Interviewer: The surface our minibinder covers on pyridoxal kinase combines a hydrophobic stretch of helix and strand with acidic side chains and exposed loop backbone.

The target is: MANEECRVLSIQSTVVFGYVGNKSASFPLQVLGFDVSTINSVQFSNHTGYGKFKGQVLNDDDVECLYEGLKENNIHNFTHLLTGYIGSKSFLQKVGDIIKDMKITNPTLTYVCDPVMGDNGKMYVPKELLPVYKETILPLADIITPNQYEADCLPVVMKQTVHQCHNGTA

The starting binder is: SLEELARRYFEELGIPPDEDLFPILRTALGAPSPEIVAVVLLKRILEKYPHLSPEKRRRMREIVREVGEAVLREARRRR

Predicted starting complex, target first:
């Protein structure tokens, strides 16, 4: 596989009980050989579909603070970034700033954007996230993983980075 | 095809084939990190179908590896 350590930063939700976001993704990523670092955009007791839940929501200052801590220790050089559920415009805008800085630190960073917004005709996030995704986040993404609903909401052609090989595409 | 393989895995897990999730799998073709895309698919399935038995959740982790390998084989064949 890779000759060097694969280091992924994963910015998604988590839950104490069950499987959502980072809680769902961390173990499979570790099984596949990734060194996983997580920032939990929200930390809830459980999946919101239970009807009742409690928890904390990280704001834009919090995510900036965490990333600054990594930079101060020079441990912010990741090979991969994965983003999932993000519930506010200001947080998503700050993530945009962080992506740009991460790409300066490692120009070969692979950014996988999982644009969690809704499914089956329902949007679970504020509509104000759409312009930030379209104008700021998606242009930075190397891989975008929308479901069908999200693909229909996003007018930008989905990126498929490896079919550009010129001996048949990259 | 990868879509046929994915349908088999949904059947194995006892959930209906969810075509809403299939664009995720198509994105994996030729991606520089198809393993991460396979993990995203697993994550979306667990989020959408949270009541899978512990046995089926354990099988799901194995399926992530198998789908990732199938995605890599398909990418080699296409280009």
């Amino acid at each position: 596989m890779a000759n060097e350590e694969c280091r992924v930063l994963s910015i998604q939700s988590t839950v104490v009980f069950g499987y959502v976001g980072n809680k769902s993704a961390s173990f499979p990523l570790q099984v596949l050989g990734f060194d996983v670092s997580t920032i939990n955009s929200v930390q809830f007791s459980n999946h919101t579909g239970y009807g009742k839940f409690k928890g904390q929501v990280l704001n834009d200052d919090d995510v900036e603070c965490l990333y600054e801590g990594l930079k101060e220790n020079n441990i912010h050089n990741f090979t991969h970034l994965l983003t999932g559920y993000i519930g506010s415009k200001s947080f998503l805008q700050k993530v945009g700033d962080i992506i740009k800085d991460m790409k300066i630190t490692n120009p070969t960073l692979t950014y996988v954007c999982d644009p969690v917004m809704g499914d089956n005709g329902k949007m679970y996030v504020p509509k104000e996230l759409l312009p930030v995704y379209k104008e700021t986040i998606l242009p930075l993404a190397d891989i975008i993983t929308p479901n069908q609903y999200e693909a229909d909401c996003l007018p930008v052609v989905m990126k498929q980075t490896v079919h550009q090989c010129h001996n048949g595409t990259a | 095809s990868l879509e046929e393989l994915a349908r088999r895995y949904f059947e194995e897990l006892g959930i209906p084939p969810d075509e809403d999730l299939f664009p995720i799998l198509r994105t994996a073709l030729g991606a520089p990190s198809p393993e991460i895309v396979a993990v995203v698919l697993l994550k979306r399935i667990l989020e959408k179908y949270p009541h899978l038995s512990p046995e089926k959740r354990r099988r799901m982790r194995e399926i992530v590896r198998e789908v990732g390998e199938a995605v890599l084989r398909e990418a080699r064949r296409r280009r």

How is each candidate judged?

Designer: Against the parent, the best design so far. All structures and binding outcomes here are computed predictions, not measurements.

Interviewer: If we mutate the binder's serine 33 to glutamate, glutamate 47 to histidine and arginine 57 to valine, should we expect improvement?

Designer: Yes, improvement is expected, and all three carry forward. Binder His47 lies against the target's His47, giving up target Val20 and Gly21. Glu33 keeps the hydrogen bond to target His80 and adds packing, while Val57 still meets target Tyr19. No single mutation can claim the credit.

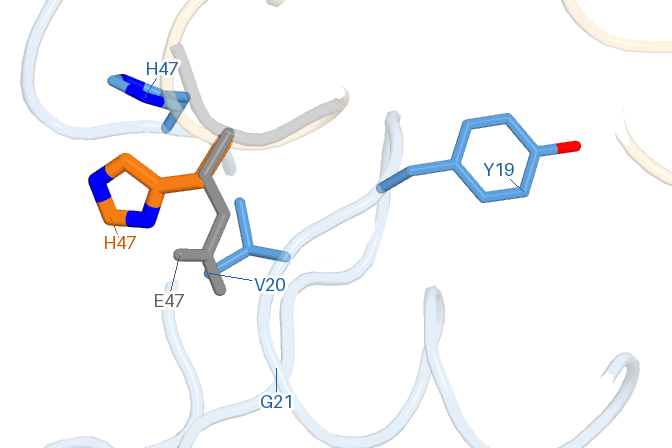
Glutamate 47 to histidine near target Val20 and His47, with the old side chain gray, the new orange and target residues blue. Here and below, any dashes link polar atoms that lie close in one sampled model; the text goes by what most predictions agree on, which may be fewer bonds.

Interviewer: Do alanine 31 to tyrosine and glutamate 35 to isoleucine make the association less stable?

Designer: Yes, it is predicted to be less stable. Tyr31 trades a glancing contact with target Ile143 for Cys165, and Ile35 reaches target Phe34 as well as Leu32. The added contacts don't explain the decline.

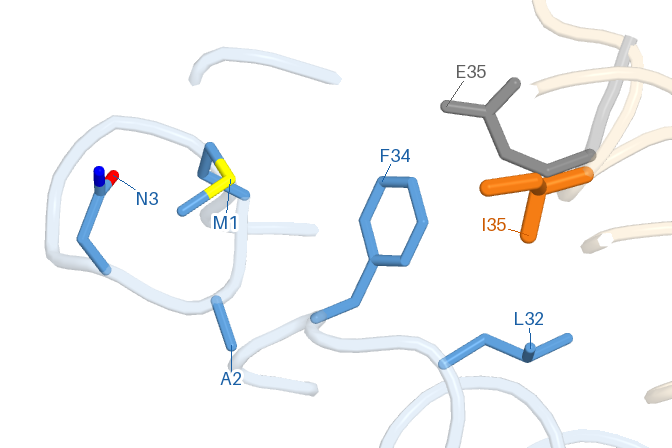
Glutamate 35 to isoleucine near target Leu32 and Phe34.

Interviewer: Do isoleucine 24 to valine, leucine 46 to aspartate, histidine 47 to glutamate and arginine 79 to glutamine give the target a stronger partner?

Designer: No, a weaker one is predicted. Val24 loses target Pro146 and Asn147, and Glu47 brings negative charge near target Asp114. Those costs may outweigh Asp46's new hydrogen bond to target Ser24. Position 79 stays off the interface.

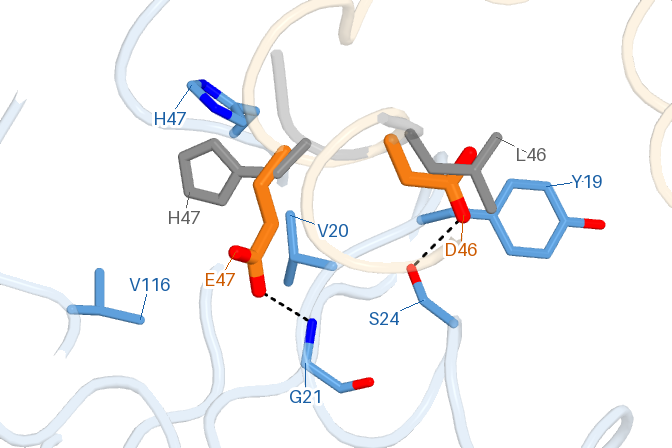
Histidine 47 to glutamate and leucine 46 to aspartate near target Tyr19, Ser24 and His47.

Interviewer: Assume threonine 27 to tyrosine, glutamate 35 to asparagine, leucine 42 to histidine and histidine 47 to tyrosine. Is binding predicted to drop?

Designer: No, it's predicted to rise, making this the parent. Where threonine only grazes the surface, Tyr27 reaches target Pro146, Ala151, Met158 and Val162. His42 gains target Pro28, Tyr47 adds target Val20, and Asn35 keeps target Leu32. Together, the rings plausibly bury more nonpolar surface.

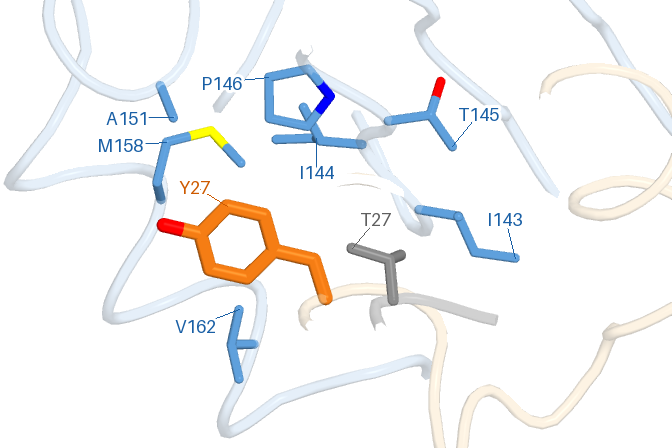
Threonine 27 to tyrosine near target Pro146, Ala151, Met158 and Val162.

Interviewer: Should we expect leucine 46 to phenylalanine to improve the binder?

Designer: No, expect a decline. Both side chains rest on target Tyr19 and Ser24, so the ring finds no new partner and perhaps fits less comfortably.

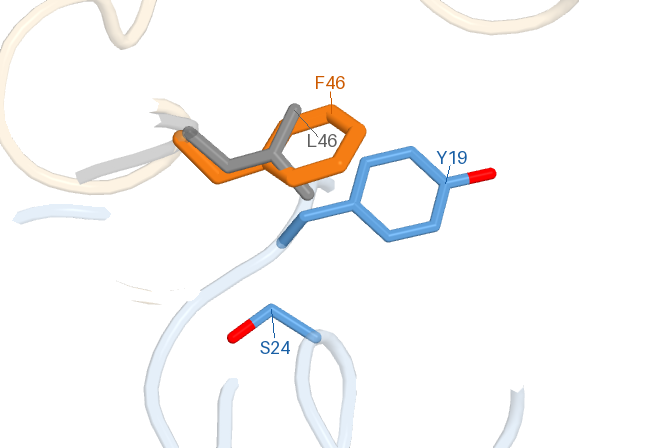
Leucine 46 to phenylalanine beside target Tyr19 and Ser24.

Interviewer: Do aspartate 20 to lysine, arginine 26 to phenylalanine, alanine 38 to aspartate and lysine 43 to aspartate destabilize the association?

Designer: Yes, predicted stability falls sharply, and the binder cannot be placed reliably. In the parent, Lys43 pairs with target Asp114 and Asp20 hydrogen-bonds to target Asn147, while positions 26 and 38 make little contact. The charge reversals are likely culprits, though neither is isolated.

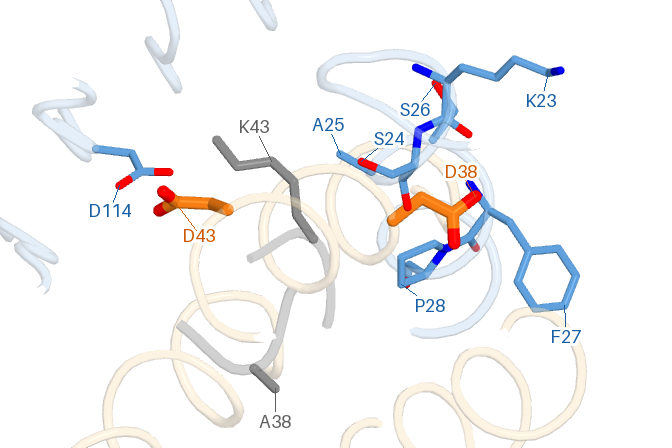
Lysine 43 to aspartate and alanine 38 to aspartate, overlaid on the parent's pose near target Pro28 and Asp114.

Interviewer: Does phenylalanine 22 to isoleucine make a stronger partner?

Designer: Yes, a stronger one is predicted, and it carries forward. Neither side chain holds a contact with the target, so the effect is probably indirect, perhaps through loop shape. Elsewhere, Val37 gains target Ile143 and Arg44 gains target Val116, though Pro23 loses target Asn147.

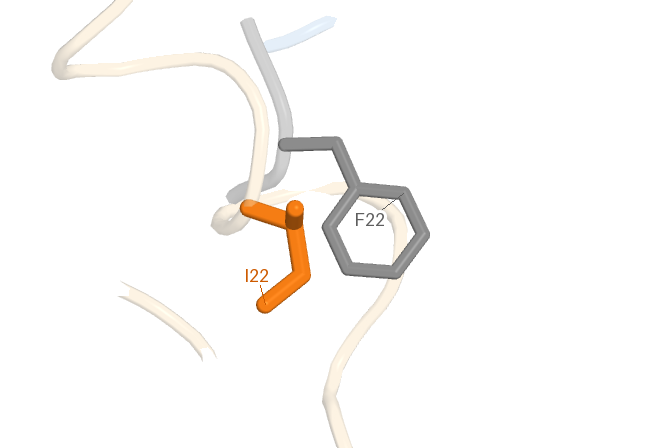
Phenylalanine 22 to isoleucine, with no target residue close enough to draw.

Interviewer: Suppose we change leucine 46 to phenylalanine and tyrosine 47 to histidine. Does binding drop?

Designer: Yes, it's predicted to drop. Binder His47 gains a hydrogen bond to target Tyr124 but loses tyrosine's packing against target Val20 and His47. Phe46 keeps leucine's neighbors and is unfavorable alone, so the blame may be shared.

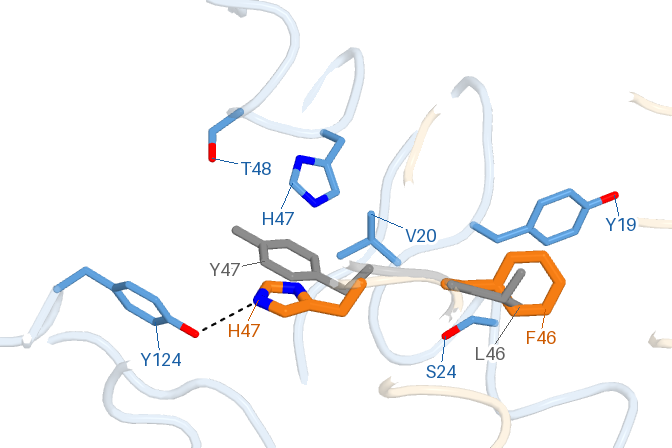
Tyrosine 47 to histidine and leucine 46 to phenylalanine near target Tyr19, Val20 and Tyr124.

Interviewer: With isoleucine 24 to leucine and arginine 26 to glutamate, should we expect improvement?

Designer: No, a decline is expected. Leu24 keeps target Thr145 but loses Asn147, and Glu26 gives up arginine's faint contact with target Gln148. This binder loop may sit less snugly.

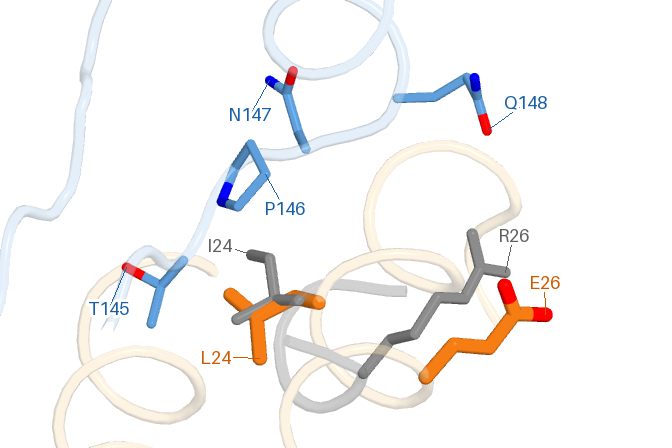
Isoleucine 24 to leucine and arginine 26 to glutamate along target Thr145 to Gln148.

Interviewer: Is the association less stable with valine 39 to isoleucine, valine 40 to glutamine, tyrosine 47 to glutamate and valine 64 to histidine?

Designer: Yes, far less stable as modelled, with no dependable bound arrangement. The parent's Val39 and Val64 cover the target helix around Pro28, and Val40 lies against target Asp114 and Thr145. Larger replacements may crowd these sites, while Glu47 removes the ring covering target Val20.

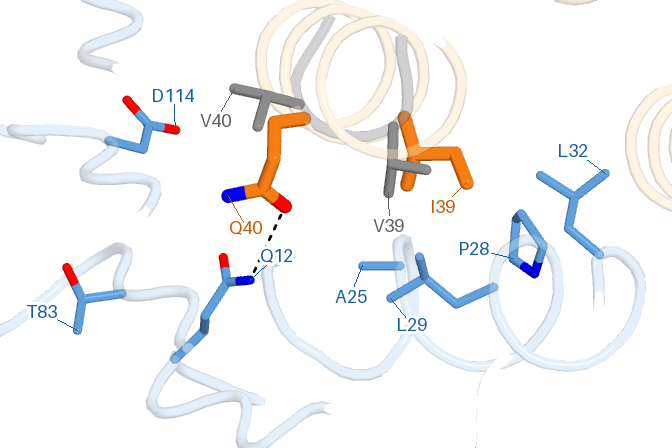
Valine 39 to isoleucine and valine 40 to glutamine near target Pro28, Leu29 and Asp114.

Interviewer: Would lysine 48 to arginine give the target a stronger partner?

Designer: No, a weaker one is predicted. Lysine, on the binder's second helix, hydrogen-bonds to target Asn120, whereas arginine only brushes it and Asp119. The charge is unchanged, which suggests geometry matters.

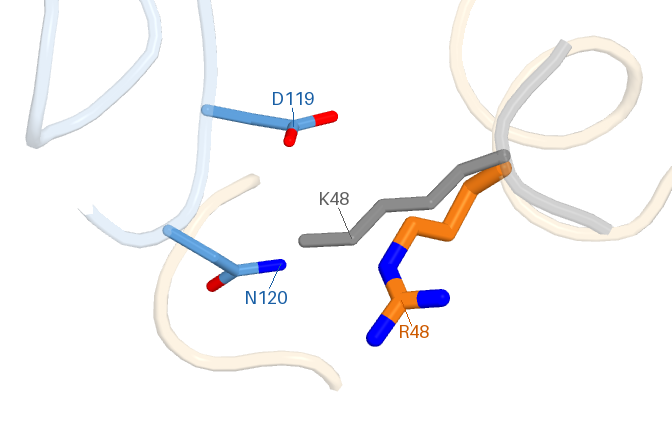
Lysine 48 to arginine beside target Asp119 and Asn120.

Interviewer: Assume tyrosine 27 to aspartate, arginine 44 to isoleucine and arginine 61 to phenylalanine. Does binding fall?

Designer: Yes, it's predicted to fall steeply, leaving the binder's placement uncertain. Isoleucine cannot reproduce Arg44's salt bridges to target Asp114 and Glu150, or its hydrogen bond to the Thr145 backbone. That may dominate, but Tyr27 on target Pro146 and Arg61 on target Phe27 are replaced too.

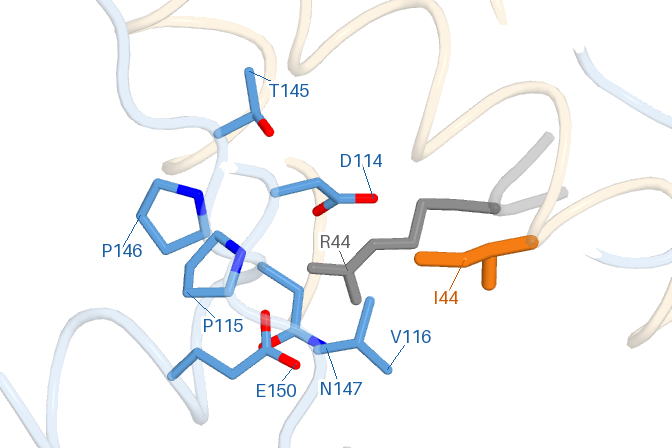
Arginine 44 to isoleucine, overlaid on the parent's pose near target Asp114, Thr145 and Glu150.

Interviewer: Should lysine 43 to arginine improve the binder?

Designer: No, expect a decline. Arginine retains the hydrogen bond to target Gln12 and the salt bridge to Asp114, but neighboring binder Arg44 loses target Val116. The bulkier charged group may suit this space less well.

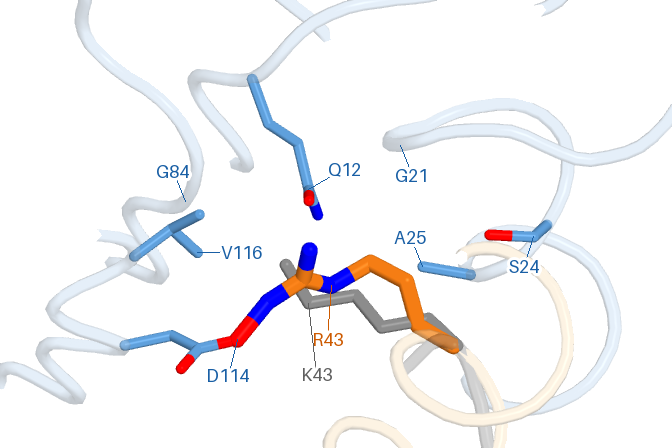
Lysine 43 to arginine near target Gln12, Gly21 and Asp114.

Interviewer: Does asparagine 35 to glutamate make the association less stable?

Designer: No, predicted stability is about the same, so the parent stays. Glu35 rests more fully on target Leu32 while binder Val39 loses that contact, possibly an even trade.

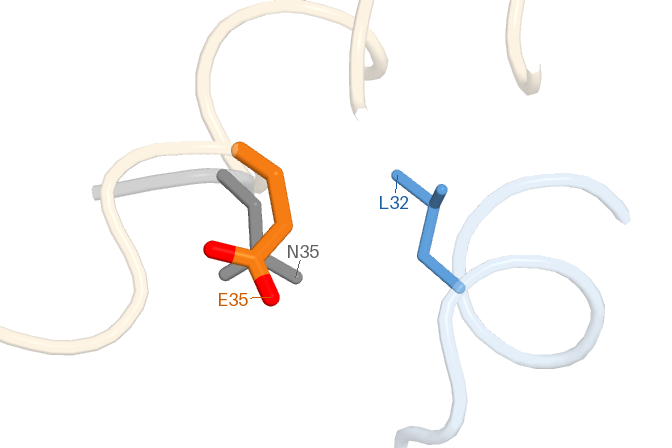
Asparagine 35 to glutamate beside target Leu32.

Interviewer: Do isoleucine 24 to valine and leucine 25 to proline make a stronger partner?

Designer: Yes, a stronger one is predicted, and both carry forward. The binder shifts, and Asp20 releases target Asn147 and Gln148. Val24 leaves target Thr145 and forms a backbone-to-backbone hydrogen bond with Pro146, as Arg26 does with target Ile144. Pro25 only skims the target, where leucine has no lasting contact, so it may help by stiffening the loop, though its effect isn't isolated.

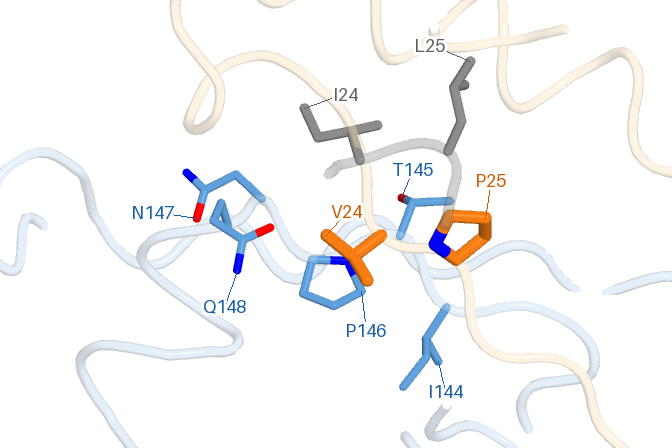
Isoleucine 24 to valine and leucine 25 to proline along target Ile144 to Gln148.

Interviewer: Suppose we mutate arginine 61 to valine. Is binding predicted to drop?

Designer: Yes, a drop is predicted. On the third helix, Val61 keeps target Phe27 and adds Val31, but Ile36 loses target Leu29 and Val37 loses target Thr145. The local gain may unsettle packing elsewhere.

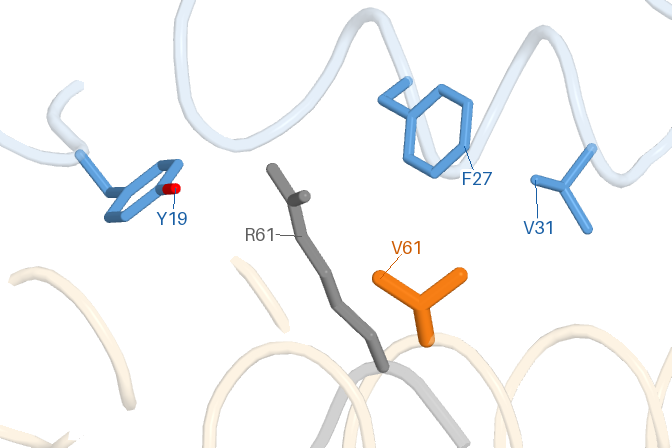
Arginine 61 to valine near target Phe27 and Val31.

Interviewer: If we introduce asparagine 35 to glutamate and arginine 58 to glutamate, should we expect improvement?

Designer: No, expect a large decline, with no trustworthy placement. The parent's Asn35 touches target Leu32, while Arg58 has no consistent target partner. Glu35 alone makes little difference before the binder shifts, so Glu58, the shift or the combined negative charge could be responsible.

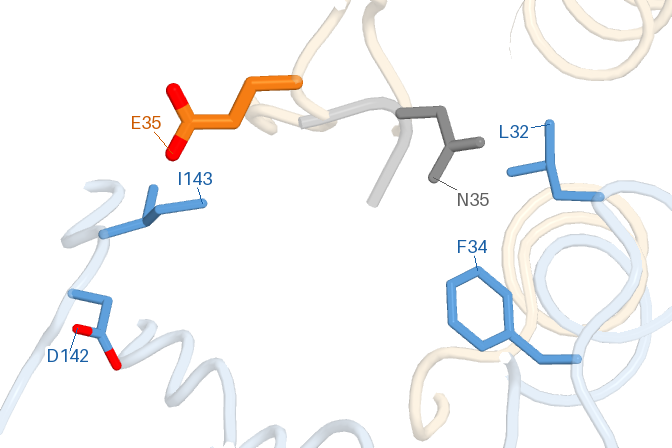
Asparagine 35 to glutamate, overlaid on the parent's pose near target Leu32 and Asp142.

Interviewer: Which candidate is best overall?

Designer: The one that adds Val24 and Pro25, with predicted binding far better than the start. It inherits Ile22, Tyr27, Glu33, Asn35, His42, Tyr47 and Val57.

Its sequence is: SLEELARRYFEELGIPPDEDLIPVPRYALGAPEPNIVAVVLHKRILYKYPHLSPEKVRRMREIVREVGEAVLREARRRR

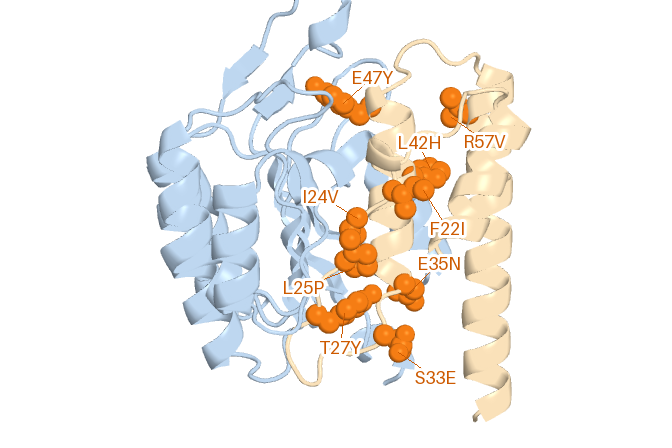
The final complex, with the target pale blue, the binder pale orange and side chains that differ from the start as orange spheres.

Interviewer: What does this target want from a binder?

Designer: The predictions favor a second helix with Lys43 and Arg44 facing target Asp114, the arginine also reaching Glu150. Compact hydrophobic Ile36, Val39 and Val40 pack alongside, Leu46 and aromatic Tyr47 cover target Tyr19 and Val20, and Arg61 and Val64 meet target Phe27. They also favor a loop whose backbone at positions 24, 26 and 28 pairs with target Pro146, Ile144 and Asp142. They disfavor combinations that remove the basic anchors or enlarge the interface valines, and even the conservative swaps to arginine at 43 or 48 and phenylalanine at 46.